# Side-chain replacements in a minibinder against a DUF6898 protein

The target is a DUF6898 domain-containing protein from Rhodospirillaceae.

Target sequence: MGTHQGNRPMTAKSSMPSRPREVLYEIRQSGAYMRVAAIDAETGIEAVMVGPASASLTTLQHNAARKLAFILSRNETPGR

Starting binder: SRTVTLRATRDPDSNLVVVDIKLNGEPNPTRVYVASDRALRFVVRRQLGRYGLAPEAEEVFRQLKAEFEKTGRASATLELKAPQ

Predicted starting complex, target first:
């Protein structure tokens, strides 16, 4: 069910978020670099962004979350 | 011997709970931001599972949650088991 079903219940295939997806962020600094993982709490699937330790944490979190969302959407509608 | 410490505090900027996970001897702790009890439980399971402490995770979660609700901060330290 779900994925590109963004807008209409046309996704007769029951595309509807039954509850908000919870994402958490794991931050770890390794030397001059900062690793930010966005993790789906339900599945444990994660996506990682790495940047300089001086980078905006918010920007890295946002980009990691976008990457995670893409990965999760492929898991729901594989084959594209 | 080797130990892992989980520490939960409130982040005043985001109002999220911050969980710091530090293995003694590692240079930097891992930091995780969580917004719910469910996320806290997930983090505790994930982090303790990395060290062979999965059976302890539920009790550690309950301890951290109860302590945090009482005082606004919590901590638990566990000795590591032998590697799998």
């Amino acid at each position: 069910m779900g994925t590109h079903q963004g807008n209409r219940p046309m996704t007769a295939k029951s595309s509807m978020p039954s509850r908000p997806r919870e994402v958490l962020y794991e931050i770890r600094q390794s030397g001059a670099y900062m690793r930010v993982a966005a993790i789906d709490a339900e599945t444990g699937i994660e996506a990682v962004m790495v940047g300089p330790a001086s980078a905006s944490l918010t920007t890295l979190q946002h980009n990691a979350a976008r990457k995670l969302a893409f990965i999760l959407s492929r898991n729901e509608t594989p084959g594209r | 011997s080797r130990t892992v410490t989980l520490r939960a505090t409130r982040d005043p900027d985001s109002n999220l709970v911050v969980v710091d996970i530090k293995l003694n001897g590692e240079p930097n702790p891992t930091r995780v931001y969580v917004a719910s009890d469910r996320a806290l439980r997930f983090v505790v399971r994930r982090q303790l599972g990395r060290y062979g402490l999965a059976p302890e995770a539920e009790e550690v979660f309950r301890q951290l949650k109860a302590e945090f609700e009482k005082t606004g901060r919590a901590s638990a330290t566990l000795e590591l088991k032998a590697p799998q």

All structures and binding effects described here are computed and await experimental testing.

## 1. Binder positions 47 and 80

Gln47→Asn/Leu80→Ala comes out behind the starting design in the prediction. Gln47 hydrogen-bonds to target Glu26, while Leu80 has no stable target contact. The variant cannot be placed reliably on the target, leaving the cause open, and the start remains the incumbent.

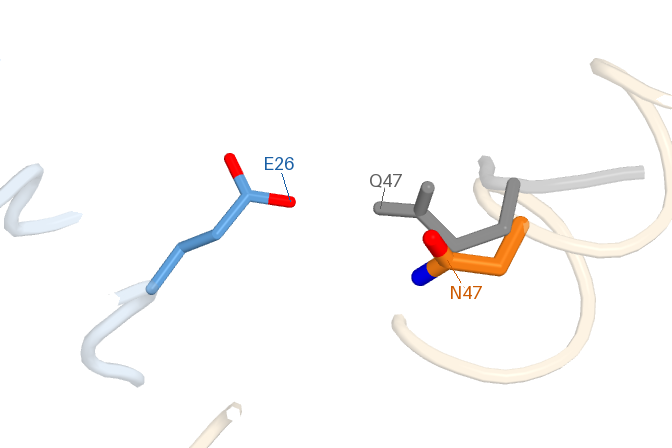
Gln47→Asn beside target Glu26, with the old side chain gray, the new one orange and target residues blue. Throughout, dashed lines are the polar contacts of just the one model drawn; some don't hold up in repeat predictions, and the text doesn't count them.

## 2. Binder positions 31, 38 and 50

With Arg31→Glu/Arg38→Ser/Arg50→Lys, computed binding goes down. In the incumbent, Arg31 pairs its backbone with target Ile27, and Arg38 and Arg50 form salt bridges with target Glu22 and Glu26. No dependable complex emerges, perhaps because less positive charge suits these acidic partners poorly.

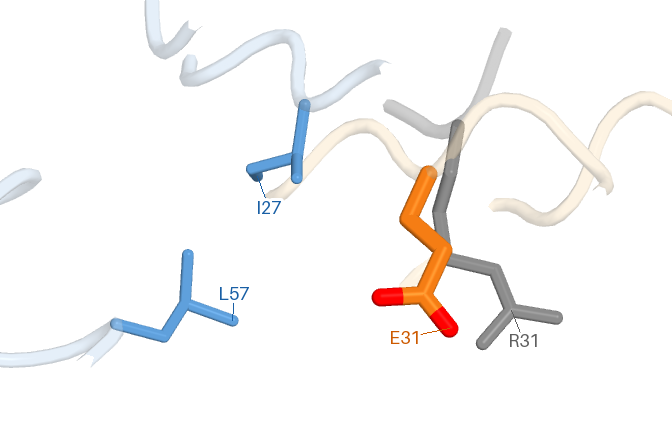
Arg31→Glu with target Ile27 and Leu57.

## 3. Binder positions 31, 35 and 43

Arg31→Gln/Ala35→Val/Val43→Leu is less likely to bind, by the model. Glutamine could in principle keep the backbone bond to target Ile27, but leucine adds bulk where Val43 meets target Leu24. Crowding is only a guess, since the variant's placement is uncertain.

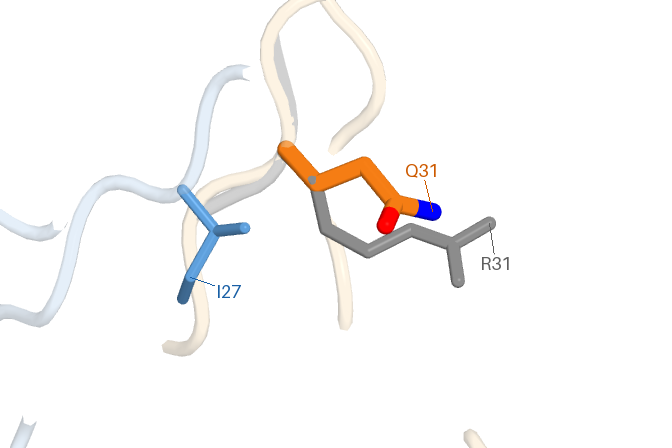
Arg31→Gln beside target Ile27.

## 4. Binder positions 43 and 68

Val43→Ala/Phe68→Tyr brings a large predicted gain and becomes the incumbent. Binder positions 43 and 32 both lose their packing against target Leu24, and neither ring at 68 makes a lasting target contact. The contacts do not explain the gain, although alanine may let the first helix settle more comfortably.

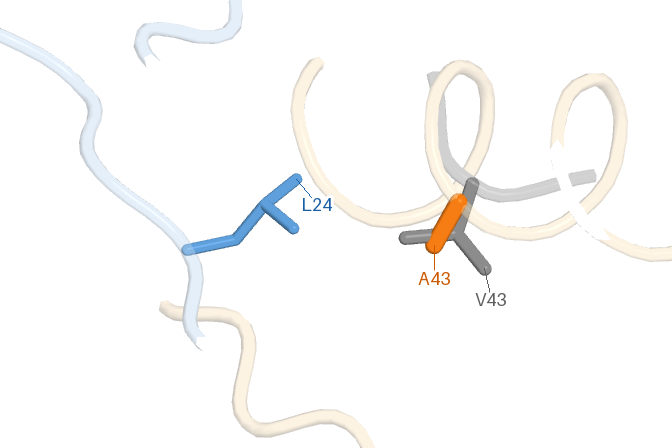
Val43→Ala beside target Leu24.

## 5. Binder positions 30, 38 and 46

Computed binding falls sharply with Thr30→Lys/Arg38→Tyr/Arg46→Asn. The incumbent's Arg46 bridges target Glu26 and Glu46 and lies against target Ile39, a role for which short, neutral asparagine is ill equipped. Lys30 could also be repelled by target Arg28. Without a reliable complex, both remain inferences.

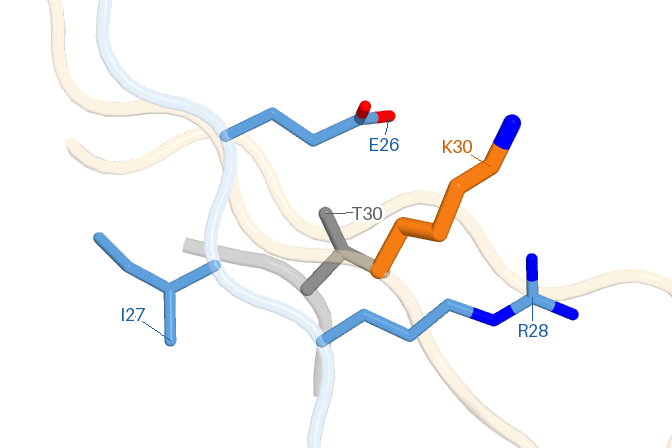
Thr30→Lys with target Glu26, Ile27 and Arg28.

## 6. Binder positions 28, 32 and 42

Asn28→His/Val32→Leu/Phe42→Gln produces a large predicted loss. His28 sits more closely against target Gln29, and Leu32 still meets target Glu26. Where Phe42 covers target Leu24, Ile39, Ala41 and Gly44, however, glutamine reaches only Leu24 and Ala41. A polar amide probably suits this nonpolar patch poorly.

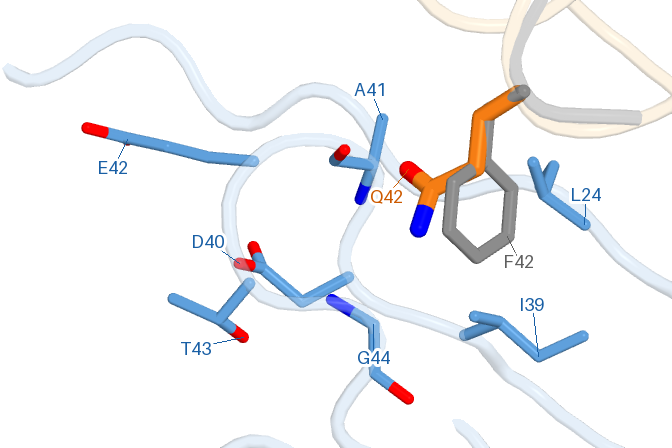
Phe42→Gln with target Leu24 and the stretch from Ile39 to Gly44.

## 7. Binder positions 29, 30 and 38

Pro29→Ala/Thr30→Asn/Arg38→His trails the incumbent in the prediction. Asn30 gains a hydrogen bond to target Glu26, but His38 only grazes target Glu22 and Ala41, whereas arginine rests against target Arg19 and Glu22. That reduced contact, or a looser loop without proline, may outweigh the new bond.

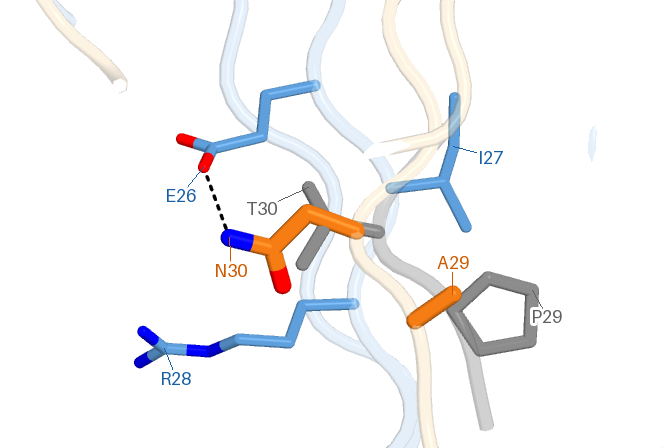
Thr30→Asn/Pro29→Ala with target Glu26, Ile27 and Arg28.

## 8. Binder positions 39 and 46

The model finds Ala39→Pro/Arg46→Tyr much less likely to bind, and offers no trustworthy complex. Tyrosine cannot reproduce arginine's salt bridges to target Glu26 and Glu46. Proline, lacking a backbone NH, may also distort the binder's first helix near target Leu24.

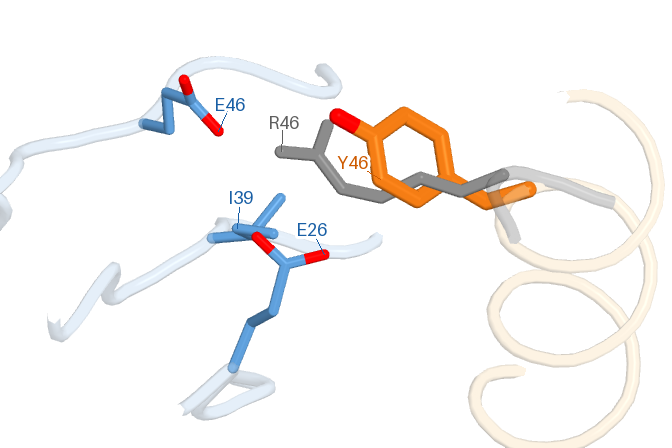
Arg46→Tyr with target Glu26, Ile39 and Glu46.

## 9. Binder positions 29, 32 and 39

Pro29→Gln/Val32→Gln/Ala39→Lys comes out far behind in the prediction. Val32, a good strand former, lies against target Glu26, and Ala39 lightly touches target Glu22, Leu24 and Ala41. Long polar side chains may fit badly here, though the variant's position is too uncertain to tell.

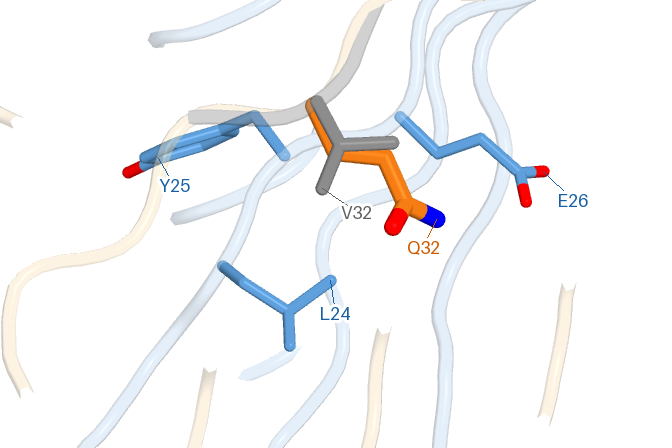
Val32→Gln, laid onto the incumbent's pose, with target Leu24, Tyr25 and Glu26.

## 10. Binder positions 31, 33 and 38

For Arg31→Trp/Tyr33→Leu/Arg38→Glu, the result is a predicted loss. Both backbone pairings survive, 31 with target Ile27 and 33 with target Tyr25, and each new side chain adds packing on its partner. Glu38, however, loses arginine's contacts, plausibly because target Glu22 repels it.

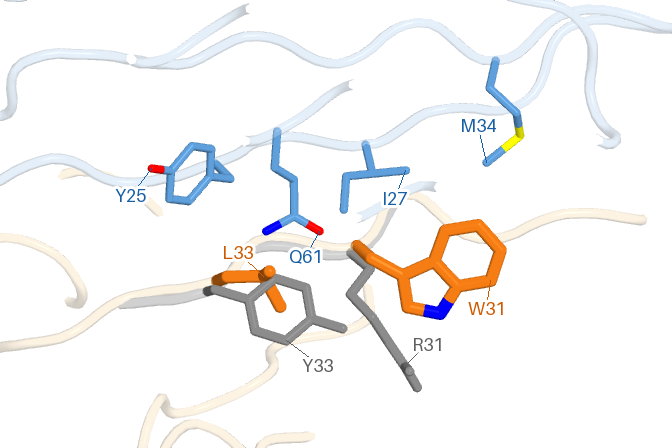
Tyr33→Leu/Arg31→Trp with target Tyr25, Ile27, Met34 and Gln61.

## 11. Binder positions 47, 65 and 70

Gln47→Asn/Lys65→Ala/Lys70→Arg raises computed binding and becomes the incumbent. The shorter amide keeps the hydrogen bond to target Glu26, while positions 65 and 70, in the second helix, make no steady target contact. The contacts leave the gain unexplained. Asn47 also appeared in the loss of trial 1, so its companions evidently matter.

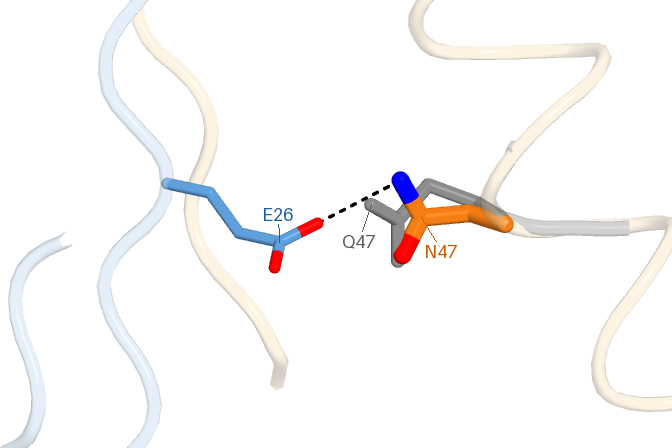
Gln47→Asn beside target Glu26.

## 12. Binder positions 35, 47 and 50

A large predicted loss follows Ala35→Val/Asn47→Leu/Arg50→His. Leucine cannot keep the hydrogen bond to target Glu26, and His50 offers that residue a hydrogen bond in place of a salt bridge. Tyr33 also stops packing against target Tyr25. New contacts from Val35 and Arg38 to target Glu22 apparently fail to compensate.

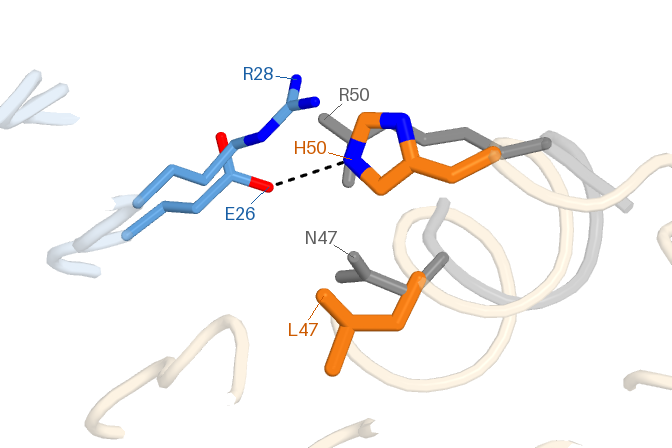
Arg50→His/Asn47→Leu with target Glu26 and Arg28.

## 13. Binder positions 28, 31 and 32

Asn28→Glu/Arg31→Asn/Val32→Phe is far less likely to bind, by the model. These positions meet target Gln29, Ile27 and Glu26, respectively, in and just before the binder's pairing strand. No reliable arrangement is found; a bulky ring at 32 or strand-disfavoring asparagine at 31 could disturb the pairing.

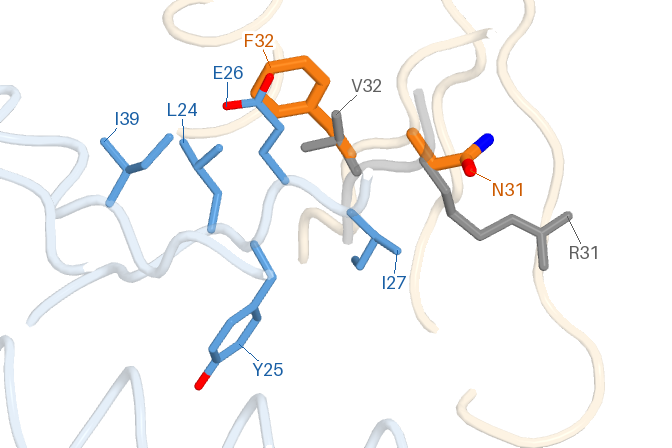
Val32→Phe/Arg31→Asn with target Leu24 through Ile27 and Ile39.

## 14. Binder positions 39, 46 and 50

Ala39→Ser/Arg46→Leu/Arg50→Lys sends computed binding steeply down, with no credible placement. Both arginines that pair with target Glu26 are replaced, and serine puts a hydroxyl where alanine meets target Leu24. Leu46 might preserve packing on target Ile39, but cannot supply the charge.

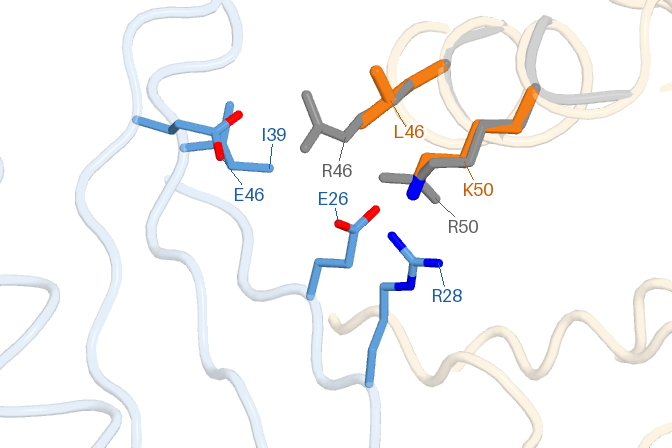
Arg46→Leu/Arg50→Lys, laid onto the incumbent's pose, with target Glu26, Arg28, Ile39 and Glu46.

## 15. Binder positions 16, 42 and 69

Leu16→Arg/Phe42→Met/Glu69→Lys comes out ahead in the prediction and is the new incumbent. Unlike leucine, Arg16 reaches the target, hydrogen-bonding to its Val23 backbone and lying against its Tyr25. Met42 retains target Leu24, Ala41 and Gly44 but loses Ile39, and Ser36 gains a backbone hydrogen bond with target Glu22. Lys69 makes no steady contact. The wider interface may explain the gain, though no replacement is tested alone.

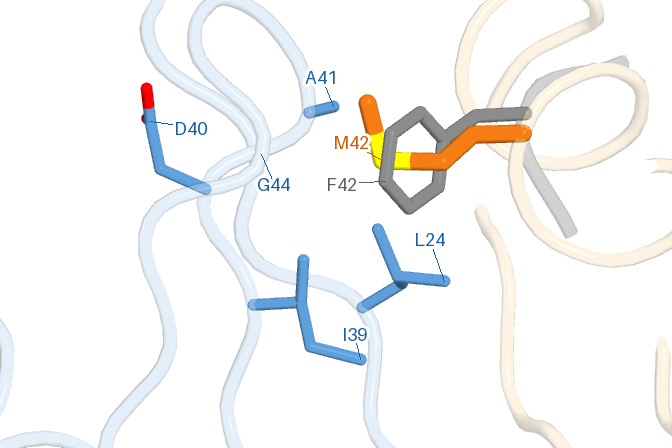
Phe42→Met with target Leu24, Ile39, Ala41 and Gly44.

## 16. Binder positions 31, 35 and 38

Computed binding declines with Arg31→His/Ala35→Tyr/Arg38→Ile. All three positions keep their contacts, with target Ile27, Glu22 and Ala41 respectively, and only Asn28's packing on target Gln29 disappears. The contacts explain little; removing two positive charges may weaken attraction to the target's glutamates.

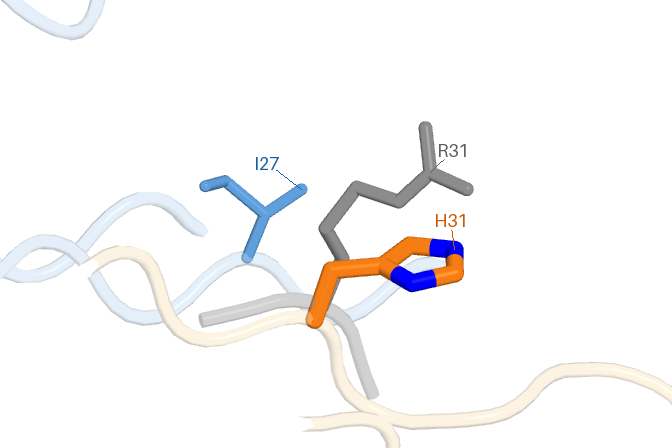
Arg31→His beside target Ile27.

## 17. Binder positions 42 and 50

Met42→Leu/Arg50→Lys registers a predicted loss. Leucine is nonpolar but misses target Gly44. Lysine keeps the charge yet only brushes target Glu26, and Thr30 loses its packing there too. Reach and shape therefore seem to matter even in conservative replacements.

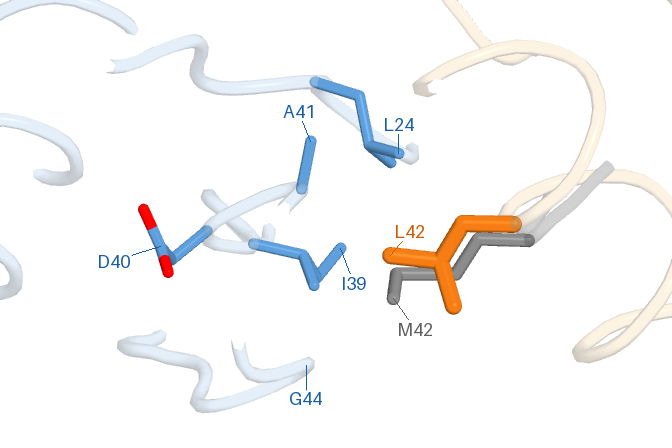
Met42→Leu with target Leu24, Ile39, Ala41 and Gly44.

## 18. Binder positions 34 and 43

Val34→Thr/Ala43→Val falls far behind in the prediction. Both positions keep only light target contacts, but Val32 regains its packing on target Leu24 and Asn47 loses its hydrogen bond to target Glu26. This partly reverses trial 4, suggesting that bulk at 43 shifts the interface unfavorably, although Thr34 may contribute.

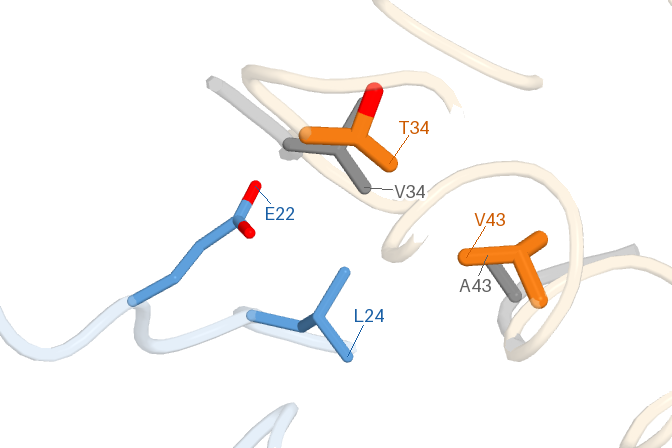
Val34→Thr/Ala43→Val with target Glu22 and Leu24.

## What the predictions favor

The best design carries the replacements of trials 4, 11 and 15. It has a confidently modelled interface and is much more likely to bind than the start, by the model.

Final binder: SRTVTLRATRDPDSNRVVVDIKLNGEPNPTRVYVASDRALRMAVRRNLGRYGLAPEAEEVFRQLAAEYKRTGRASATLELKAPQ

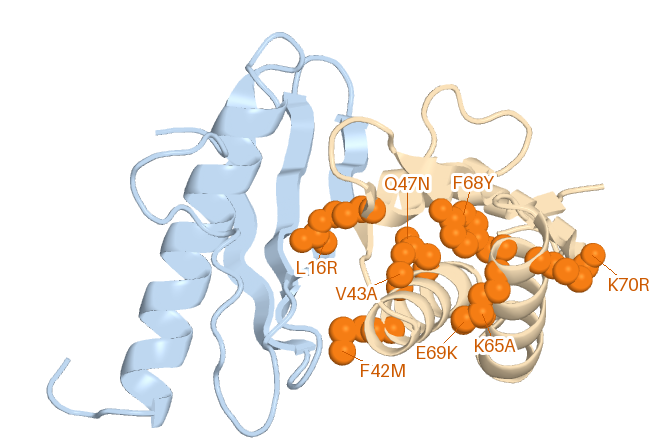
The final complex, with the target pale blue, the binder pale orange and side chains differing from the start as orange spheres.

The predictions favor a binder strand whose positions 31 and 33 pair with the backbone of target Ile27 and Tyr25, with compact valine between them. Arg16 extends this contact to target Val23 and Tyr25, while binder residues 35 and 36 hydrogen-bond to target Glu22.

On the binder's first helix, they favor arginines at 46 and 50 and an amide at 47, all meeting target Glu26, with Arg46 also bridging target Glu46. Position 42 appears to need a nonpolar side chain, methionine or phenylalanine, that spans target Leu24, Ala41 and Gly44. Alanine is favored at 39 and 43.

The changes to avoid are added bulk at binder positions 32, 39 and 43, a polar residue at 42, and loss of arginine at 31, 38, 46 or 50, even to lysine at 50. Because every trial combines replacements, these preferences are inferred from patterns across the variants.